# Single-residue swaps in a nanobody against a Bosea antitoxin family protein

The target is an MbcA/ParS/Xre antitoxin family protein from Bosea.

Target sequence: MIPAVLRLLDRWQADDPTVCRILNIEPDRLLAWRVGKYDDCGEELTTRLMILLHIHTRLRVMFTDPQRGYGWVSRPNDQFHGHTPLEVLGQRGLQGLIRVMDYLDAEAAS

Starting nanobody, numbered sequentially along the chain: QVQLQESGGGLVQAGGSLRLSCAASGRVTSYTSRAWFRQTPGKEREFVAAILHEEPLDLYADSVKGRLTISRGNAKNTVSLQMNVLKPDDTAVYYCAAGQQHSRRYWRYWGQGTQVTVSS

In silico complex, binder last:
Amino acid sequence: MIPAVLRLLDRWQADDPTVCRILNIEPDRLLAWRVGKYDDCGEELTTRLMILLHIHTRLRVMFTDPQRGYGWVSRPNDQFHGHTPLEVLGQRGLQGLIRVMDYLDAEAAS
Amino acid sequence: QVQLQESGGGLVQAGGSLRLSCAASGRVTSYTSRAWFRQTPGKEREFVAAILHEEPLDLYADSVKGRLTISRGNAKNTVSLQMNVLKPDDTAVYYCAAGQQHSRRYWRYWGQGTQVTVSS
């Protein structure tokens, strides 16, 4: 799970400070992960990781070209009041991740 | 309202196997994500395995990948955790959980837990 999310965030071009905000983890923990030293995940961190993978799955269905899906998270979006989805994902708590996931789930249902 | 009940815990020797089961009642659909967490005394609950709702993704903690398998049961909102090659470090209370979209806390519903003890 962790390596897959790290690869995804790299594809989204999230820098390490942004990754730490999205996952609510300390920089030392991220550095350990990047060298393959994974640790156990609590409830909140697991939820963040799962929502990110879910968002990716929705984007892969919406965009035939994966690069358009990766680009989507960096484009300002009217549904997020001109913020990028990547900025919204970095909001405190789970609200930002849930907001982006709920938006994509609603798009998939229409 | 969702109610979850774990079963199948017990005492097993290292290298042994157990199969945990989680039955759900109430308003559970195929869109409901299901997971297993575990907890040792004095620590937070830690992730073990999950099935996202209708997504073709089974997720595992890196420490259990290849030894534990989550699956949906044959009938009515049941999920199982097949646990193979068990180690003393797998000793914990195992909780099943169900996720609810549009919630500030994604894992809204929890069972009461079942004890798994792995002796060396």

All structures and effects described here come from computation, and none was measured experimentally.

## p.Glu55Gln

The starting design is the initial template. Its Glu55, in CDR2, lies against target Thr57 and forms a salt bridge with target Arg58. Swapping it for glutamine is predicted to impair binding. The variant cannot be placed reliably on the target. Glutamine has a similar shape but no charge, so lost attraction to Arg58 is a plausible cause.

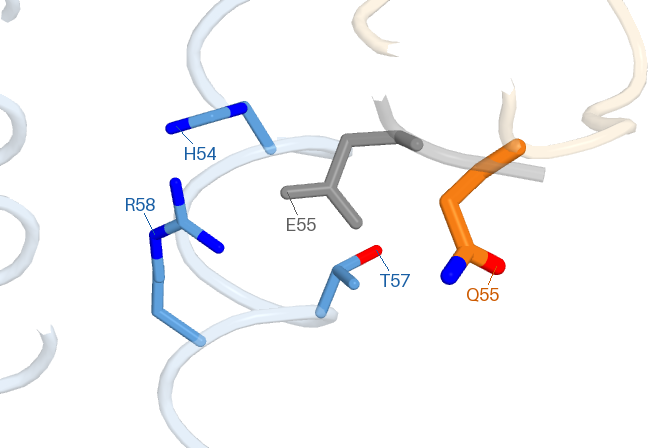
p.Glu55Gln overlaid on the template's pose near target His54, Thr57 and Arg58, with the old side chain gray, the new one orange and target residues blue. The close-ups each come from a single predicted structure, whose polar contacts are dashed; only those that persist from model to model count as bonds in the text.

## p.Trp107Met

Trp107 in CDR3 hydrogen-bonds to target Thr47 and rests on target Met50. With methionine here, computed binding goes down sharply, and no dependable pose emerges. The flexible methionine probably cannot replace the indole's broad face and hydrogen-bond donor.

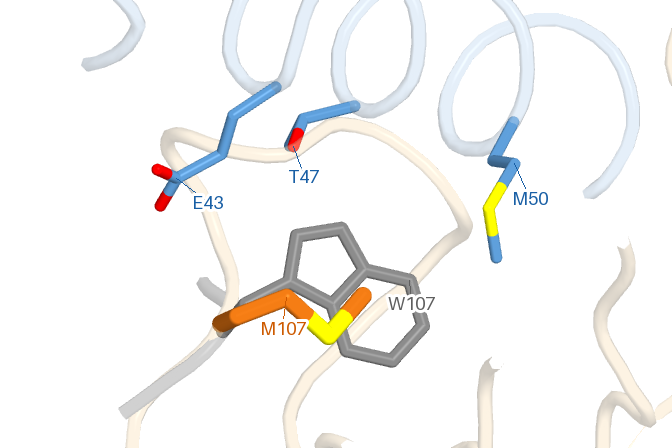
p.Trp107Met overlaid on the template's pose, with target Glu43, Thr47 and Met50.

## p.Gln101His

The binder's Gln101, also in CDR3, makes a hydrogen bond to target Asp105. Histidine in its place gives a predicted loss. The variant's placement is uncertain, but a rigid ring may reach polar partners less readily than glutamine does.

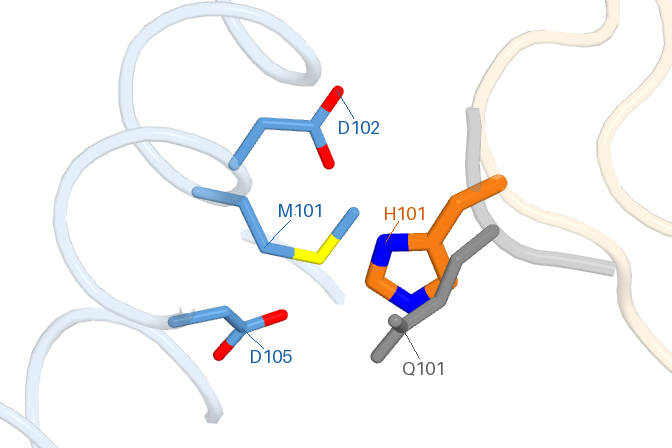
p.Gln101His beside target Met101, Asp102 and Asp105.

## p.Arg108Trp

Arg108 in CDR3 has no persistent contact with the target. The swap to tryptophan brings a large predicted gain, and this variant becomes the template.

Trp108 lies against target Glu43 and Met50 and hydrogen-bonds to target Thr47. Elsewhere, binder Tyr60 gains a backbone-to-backbone hydrogen bond with target Met1, and binder Gln101 settles against target Met101. Binder Arg105 gives up its salt bridge to Glu43, and Trp107 leaves Met50. The new indole seems to suit this helical surface because it covers nonpolar atoms while offering a donor to the threonine hydroxyl.

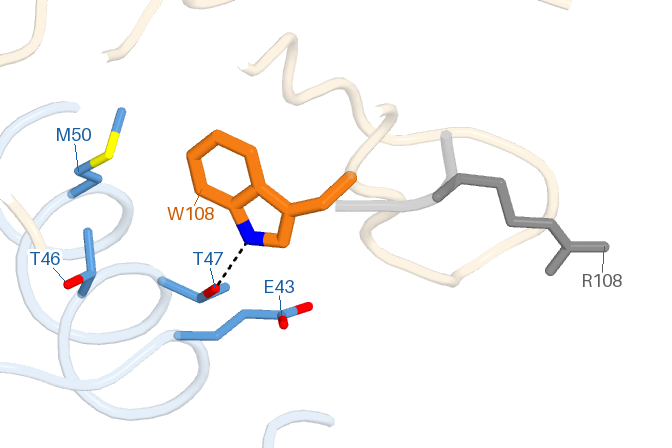
p.Arg108Trp with target Glu43, Thr46, Thr47 and Met50.

## p.Leu59Arg

Leu59 in CDR2 nestles against target Met1 and Leu53. When it becomes arginine, the predicted effect is negative. Arg59 only grazes Met1 and no longer meets Leu53, suggesting that a long, charged side chain fits this hydrophobic patch poorly.

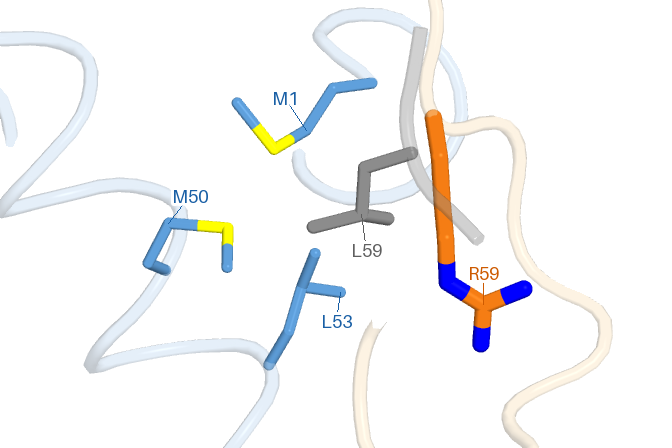
p.Leu59Arg near target Met1, Met50 and Leu53.

## p.Tyr106Leu

In the template, Tyr106 of CDR3 leans on target Thr47. Leucine here is predicted to impair binding severely. The complex has no trustworthy pose, so the cause is uncertain, although the tyrosine ring may provide reach and a flat surface that leucine lacks.

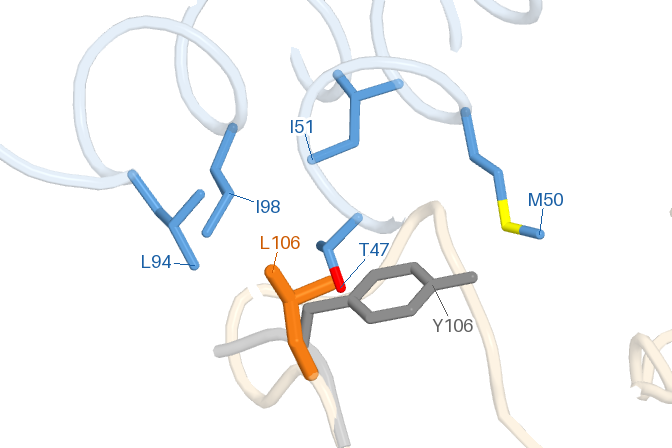
p.Tyr106Leu with target Thr47, Met50, Ile51, Leu94 and Ile98.

## p.Ser33Gly

Ser33 in CDR1 makes only glancing contact with target Met50. Glycine leaves computed binding essentially unchanged, and the template keeps its serine. Gly33 brushes Met50 just as lightly, so the hydroxyl appears to contribute little.

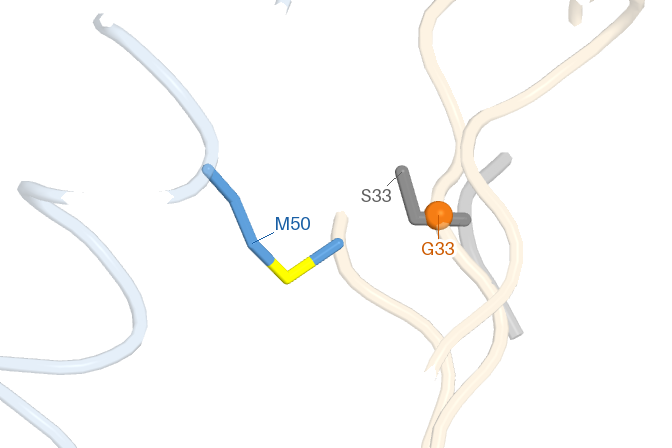
p.Ser33Gly next to target Met50.

## p.Leu59Lys

This swap puts lysine in place of the binder leucine that touches target Met1 and Leu53. Computed binding goes down. Lys59 stays against Met1 but loses Leu53, while binder Tyr31 gains a hydrogen bond to target Arg58. As with arginine, a charged, unbranched chain seems a poor substitute for compact leucine.

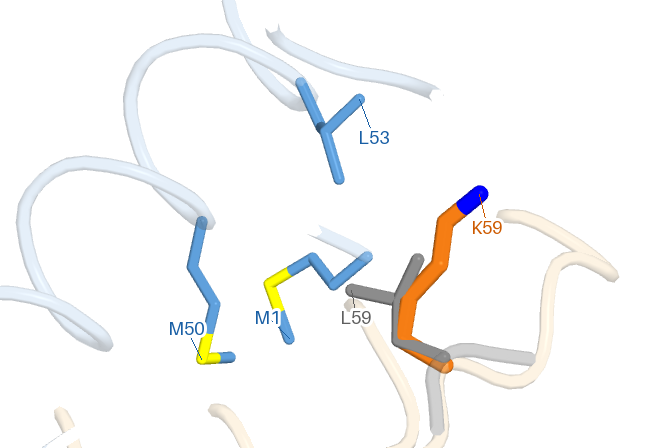
p.Leu59Lys near target Met1, Met50 and Leu53.

## p.Leu52Gln

Leu52 in CDR2 sits against target Leu53. Replacing it with glutamine is predicted to improve binding greatly. The variant, which also carries Trp108, is the new template.

Gln52 lies along target Met50 and hydrogen-bonds to its backbone. In addition, binder Glu55 gains a hydrogen bond to target Thr57, and binder Gln101 reaches target Ile98. The likely advantage is that glutamine keeps some nonpolar contact while its amide engages a main-chain group, which a leucine side chain cannot do.

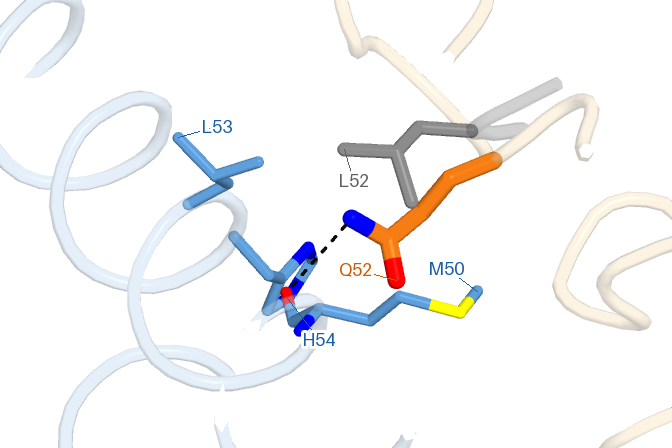
p.Leu52Gln with target Met50, Leu53 and His54.

## p.Ser33Phe

Phenylalanine replaces the small CDR1 serine at the edge of target Met50. The result is a large predicted loss. Phe33 does press against Met50, and binder Tyr31 picks up contacts with target His54 and Arg58. However, binder Gln52 loses both its packing and its hydrogen bond to Met50, and the salt bridge between binder Glu54 and Arg58 breaks. The ring probably crowds out a more valuable neighbor.

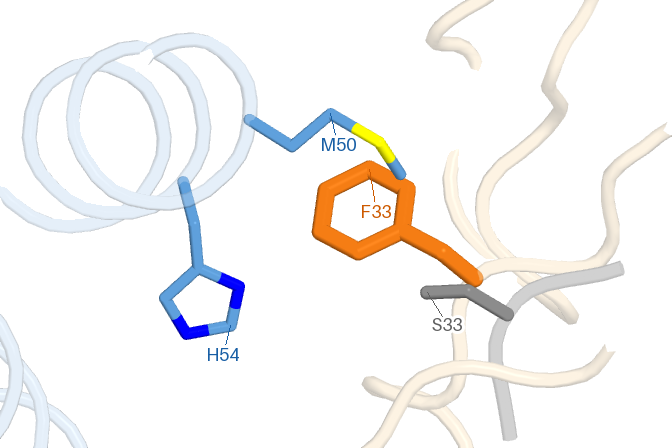
p.Ser33Phe beside target Met50 and His54.

## p.Gln101Asn

Binder Gln101 now rests on target Ile98 and Met101. Shortening it to asparagine has a negative predicted effect. Asn101 keeps Met101 and hydrogen-bonds to target Asp102, but no longer reaches Ile98. Binder Phe47 and Tyr106 gain packing against target Cys41 and Ile51, respectively, while binder Glu55 loses its hydrogen bond to target Thr57. Glutamine's length may matter as well as its amide.

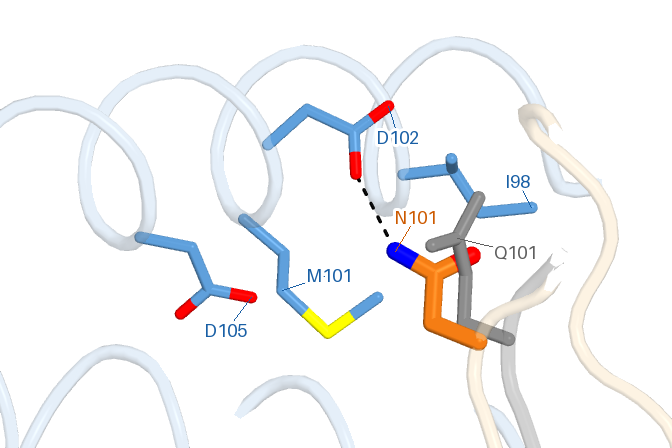
p.Gln101Asn among target Ile98, Met101, Asp102 and Asp105.

## p.Leu59Tyr

Binder Leu59, still in contact with target Met1 and Leu53, is swapped for tyrosine. This is predicted to impair binding. Tyr59 retains both partners, and binder Tyr31, Phe47 and Tyr106 gain packing against target Arg58, Cys41 and Ile51, respectively. The hydrogen bond from binder Glu55 to target Thr57 disappears. The contacts do not clearly explain the loss, but all three swaps here suggest a preference for leucine's compact, nonpolar shape.

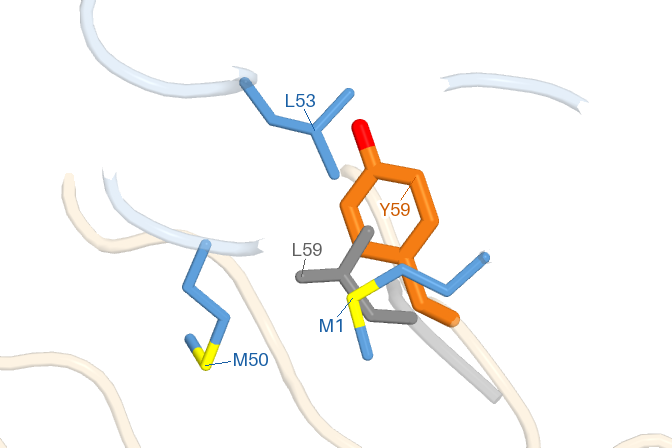
p.Leu59Tyr near target Met1, Met50 and Leu53.

## p.Arg104Ser

Arg104 in CDR3 just skims target Ile98. On swapping it for serine, computed binding goes down steeply. Ser104 has faint contacts with target Ile98 and Asp102, and these do not account for so large a change. Arginine may support the loop's shape or attract nearby acidic target residues.

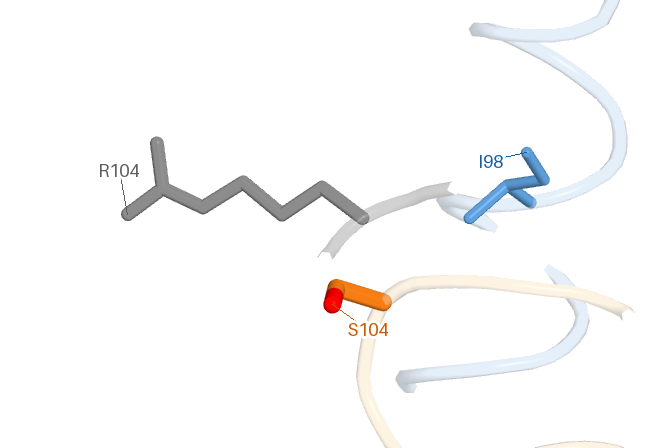
p.Arg104Ser next to target Ile98.

## p.Glu54Leu

The binder's Glu54, in CDR2, forms a salt bridge with target Arg58. Leucine at this position gives a predicted loss. It lies against target Thr57 and Arg58, but this nonpolar contact apparently does not make up for the charge pair.

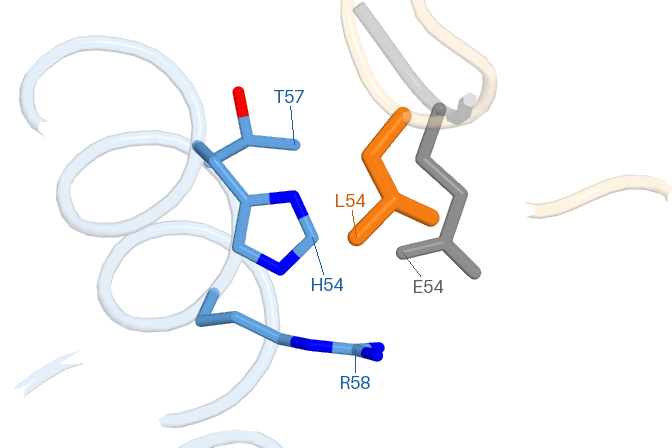
p.Glu54Leu with target His54, Thr57 and Arg58.

## p.Tyr106Val

Valine replaces the CDR3 tyrosine that rests on target Thr47. The predicted effect is strongly negative. Val106 makes no lasting contact with the target, and binder Gln101 loses target Ile98. Together with the leucine variant, this suggests that smaller aliphatic side chains cannot stand in for the ring.

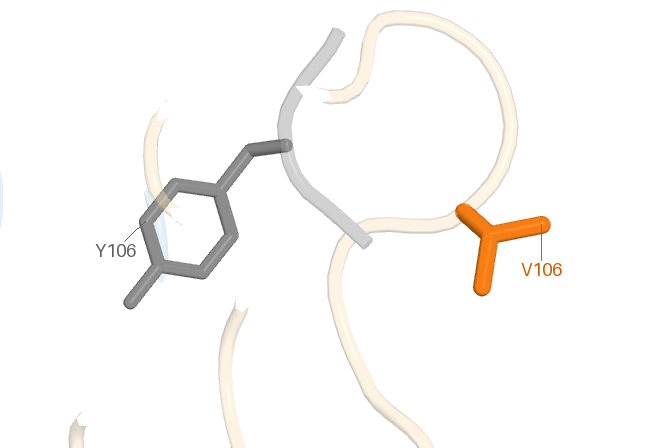
p.Tyr106Val with the earlier binder overlaid on the variant's pose and no target residue near enough to be drawn.

## p.Ser33Val

Binder Ser33, only lightly in touch with target Met50, becomes valine. The predicted loss is large. The binder shifts on the target, and Val33 finds no stable partner. Binder Gln52 loses its packing and hydrogen bond to Met50, and framework Phe37 comes away from target Glu43. Since glycine is tolerated while valine and phenylalanine both dislodge Gln52, space here is probably tight.

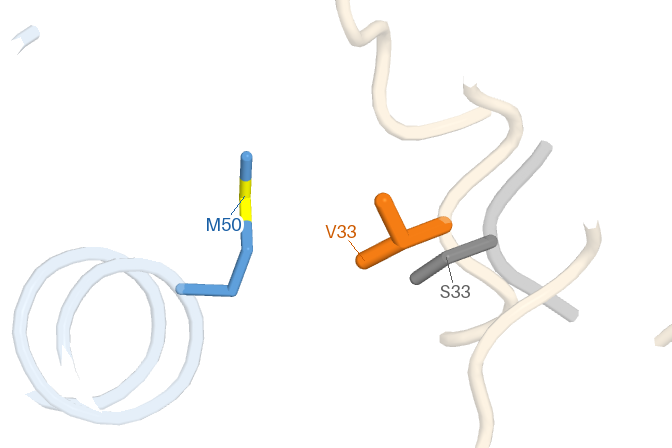
p.Ser33Val beside target Met50.

## p.Gln101Phe

Binder Gln101, lying on target Ile98 and Met101, is swapped for phenylalanine. Computed binding goes down substantially. Phe101 keeps both contacts and also presses on target Asp102. Binder Arg104 gains a salt bridge to Asp102 and binder Phe47 gains packing on target Cys41, whereas binder Glu55 loses its hydrogen bond to target Thr57. The added contacts do not explain the loss. With histidine and asparagine also disfavored, this site beside acidic residues may need a long, flexible, polar side chain.

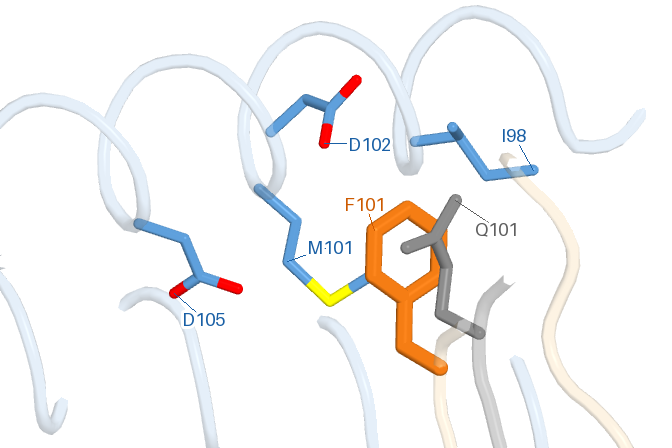
p.Gln101Phe among target Ile98, Met101, Asp102 and Asp105.

## p.Arg104Ala

Alanine replaces binder Arg104, whose only contact is a slight one with target Ile98. The swap is predicted to impair binding severely. Like serine, Ala104 merely brushes target Ile98 and Asp102, and the contacts again leave the outcome unexplained. The agreement between the two variants points to arginine's length or charge.

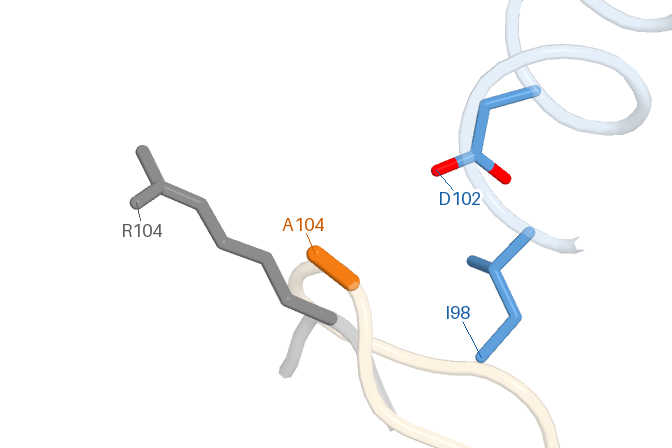
p.Arg104Ala near target Ile98 and Asp102.

## p.Leu52Gln/p.Arg108Trp

The best design overall carries these two swaps. It shows a large predicted gain over the starting nanobody, and its interface is modelled with confidence.

Final sequence: QVQLQESGGGLVQAGGSLRLSCAASGRVTSYTSRAWFRQTPGKEREFVAAIQHEEPLDLYADSVKGRLTISRGNAKNTVSLQMNVLKPDDTAVYYCAAGQQHSRRYWWYWGQGTQVTVSS

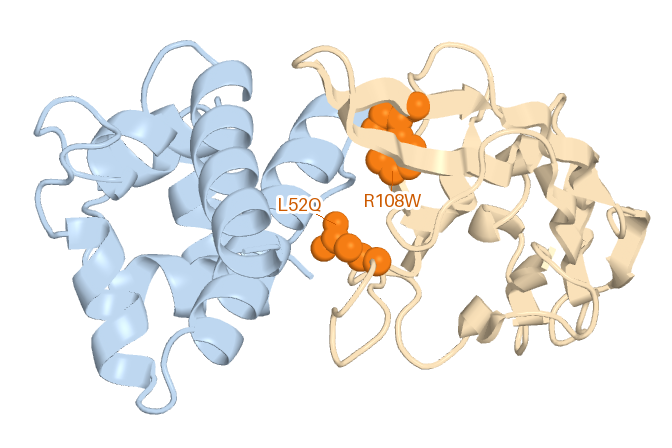
The complete p.Leu52Gln/p.Arg108Trp complex, with the target pale blue, the binder pale orange and the changed side chains as orange spheres.

## What the predictions favor for this target

The interface centers on the target's helical surface around Glu43, Thr46, Thr47 and Met50. Here the predictions favor side chains that combine packing with a hydrogen bond: binder Trp108 to Thr47, and binder Gln52 to the Met50 backbone. The binder's Tyr106 ring is preferred over leucine or valine, and Trp107 was preferred over methionine in the starting design. Framework Phe37, Phe47 and Trp110 and CDR2 Ala50 also cover this surface, although none was varied.

Around this center, the predictions favor leucine at binder position 59 for target Met1 and Leu53, and glutamates at binder positions 54 and 55 near target Thr57 and Arg58. Glutamine suits binder position 101, against target Ile98 and Met101. Arginine is preferred at binder position 104 despite its sparse contacts, and position 33 is best kept as small as serine or glycine.

In the binder, the predictions argue against bulk at 33, charged or aromatic replacements at 59, rings or a shorter amide at 101, truncation at 104 or 106, and removal of the charge at 54 or 55. Extra contacts alone are a poor guide, since several variants add them and still lose computed binding.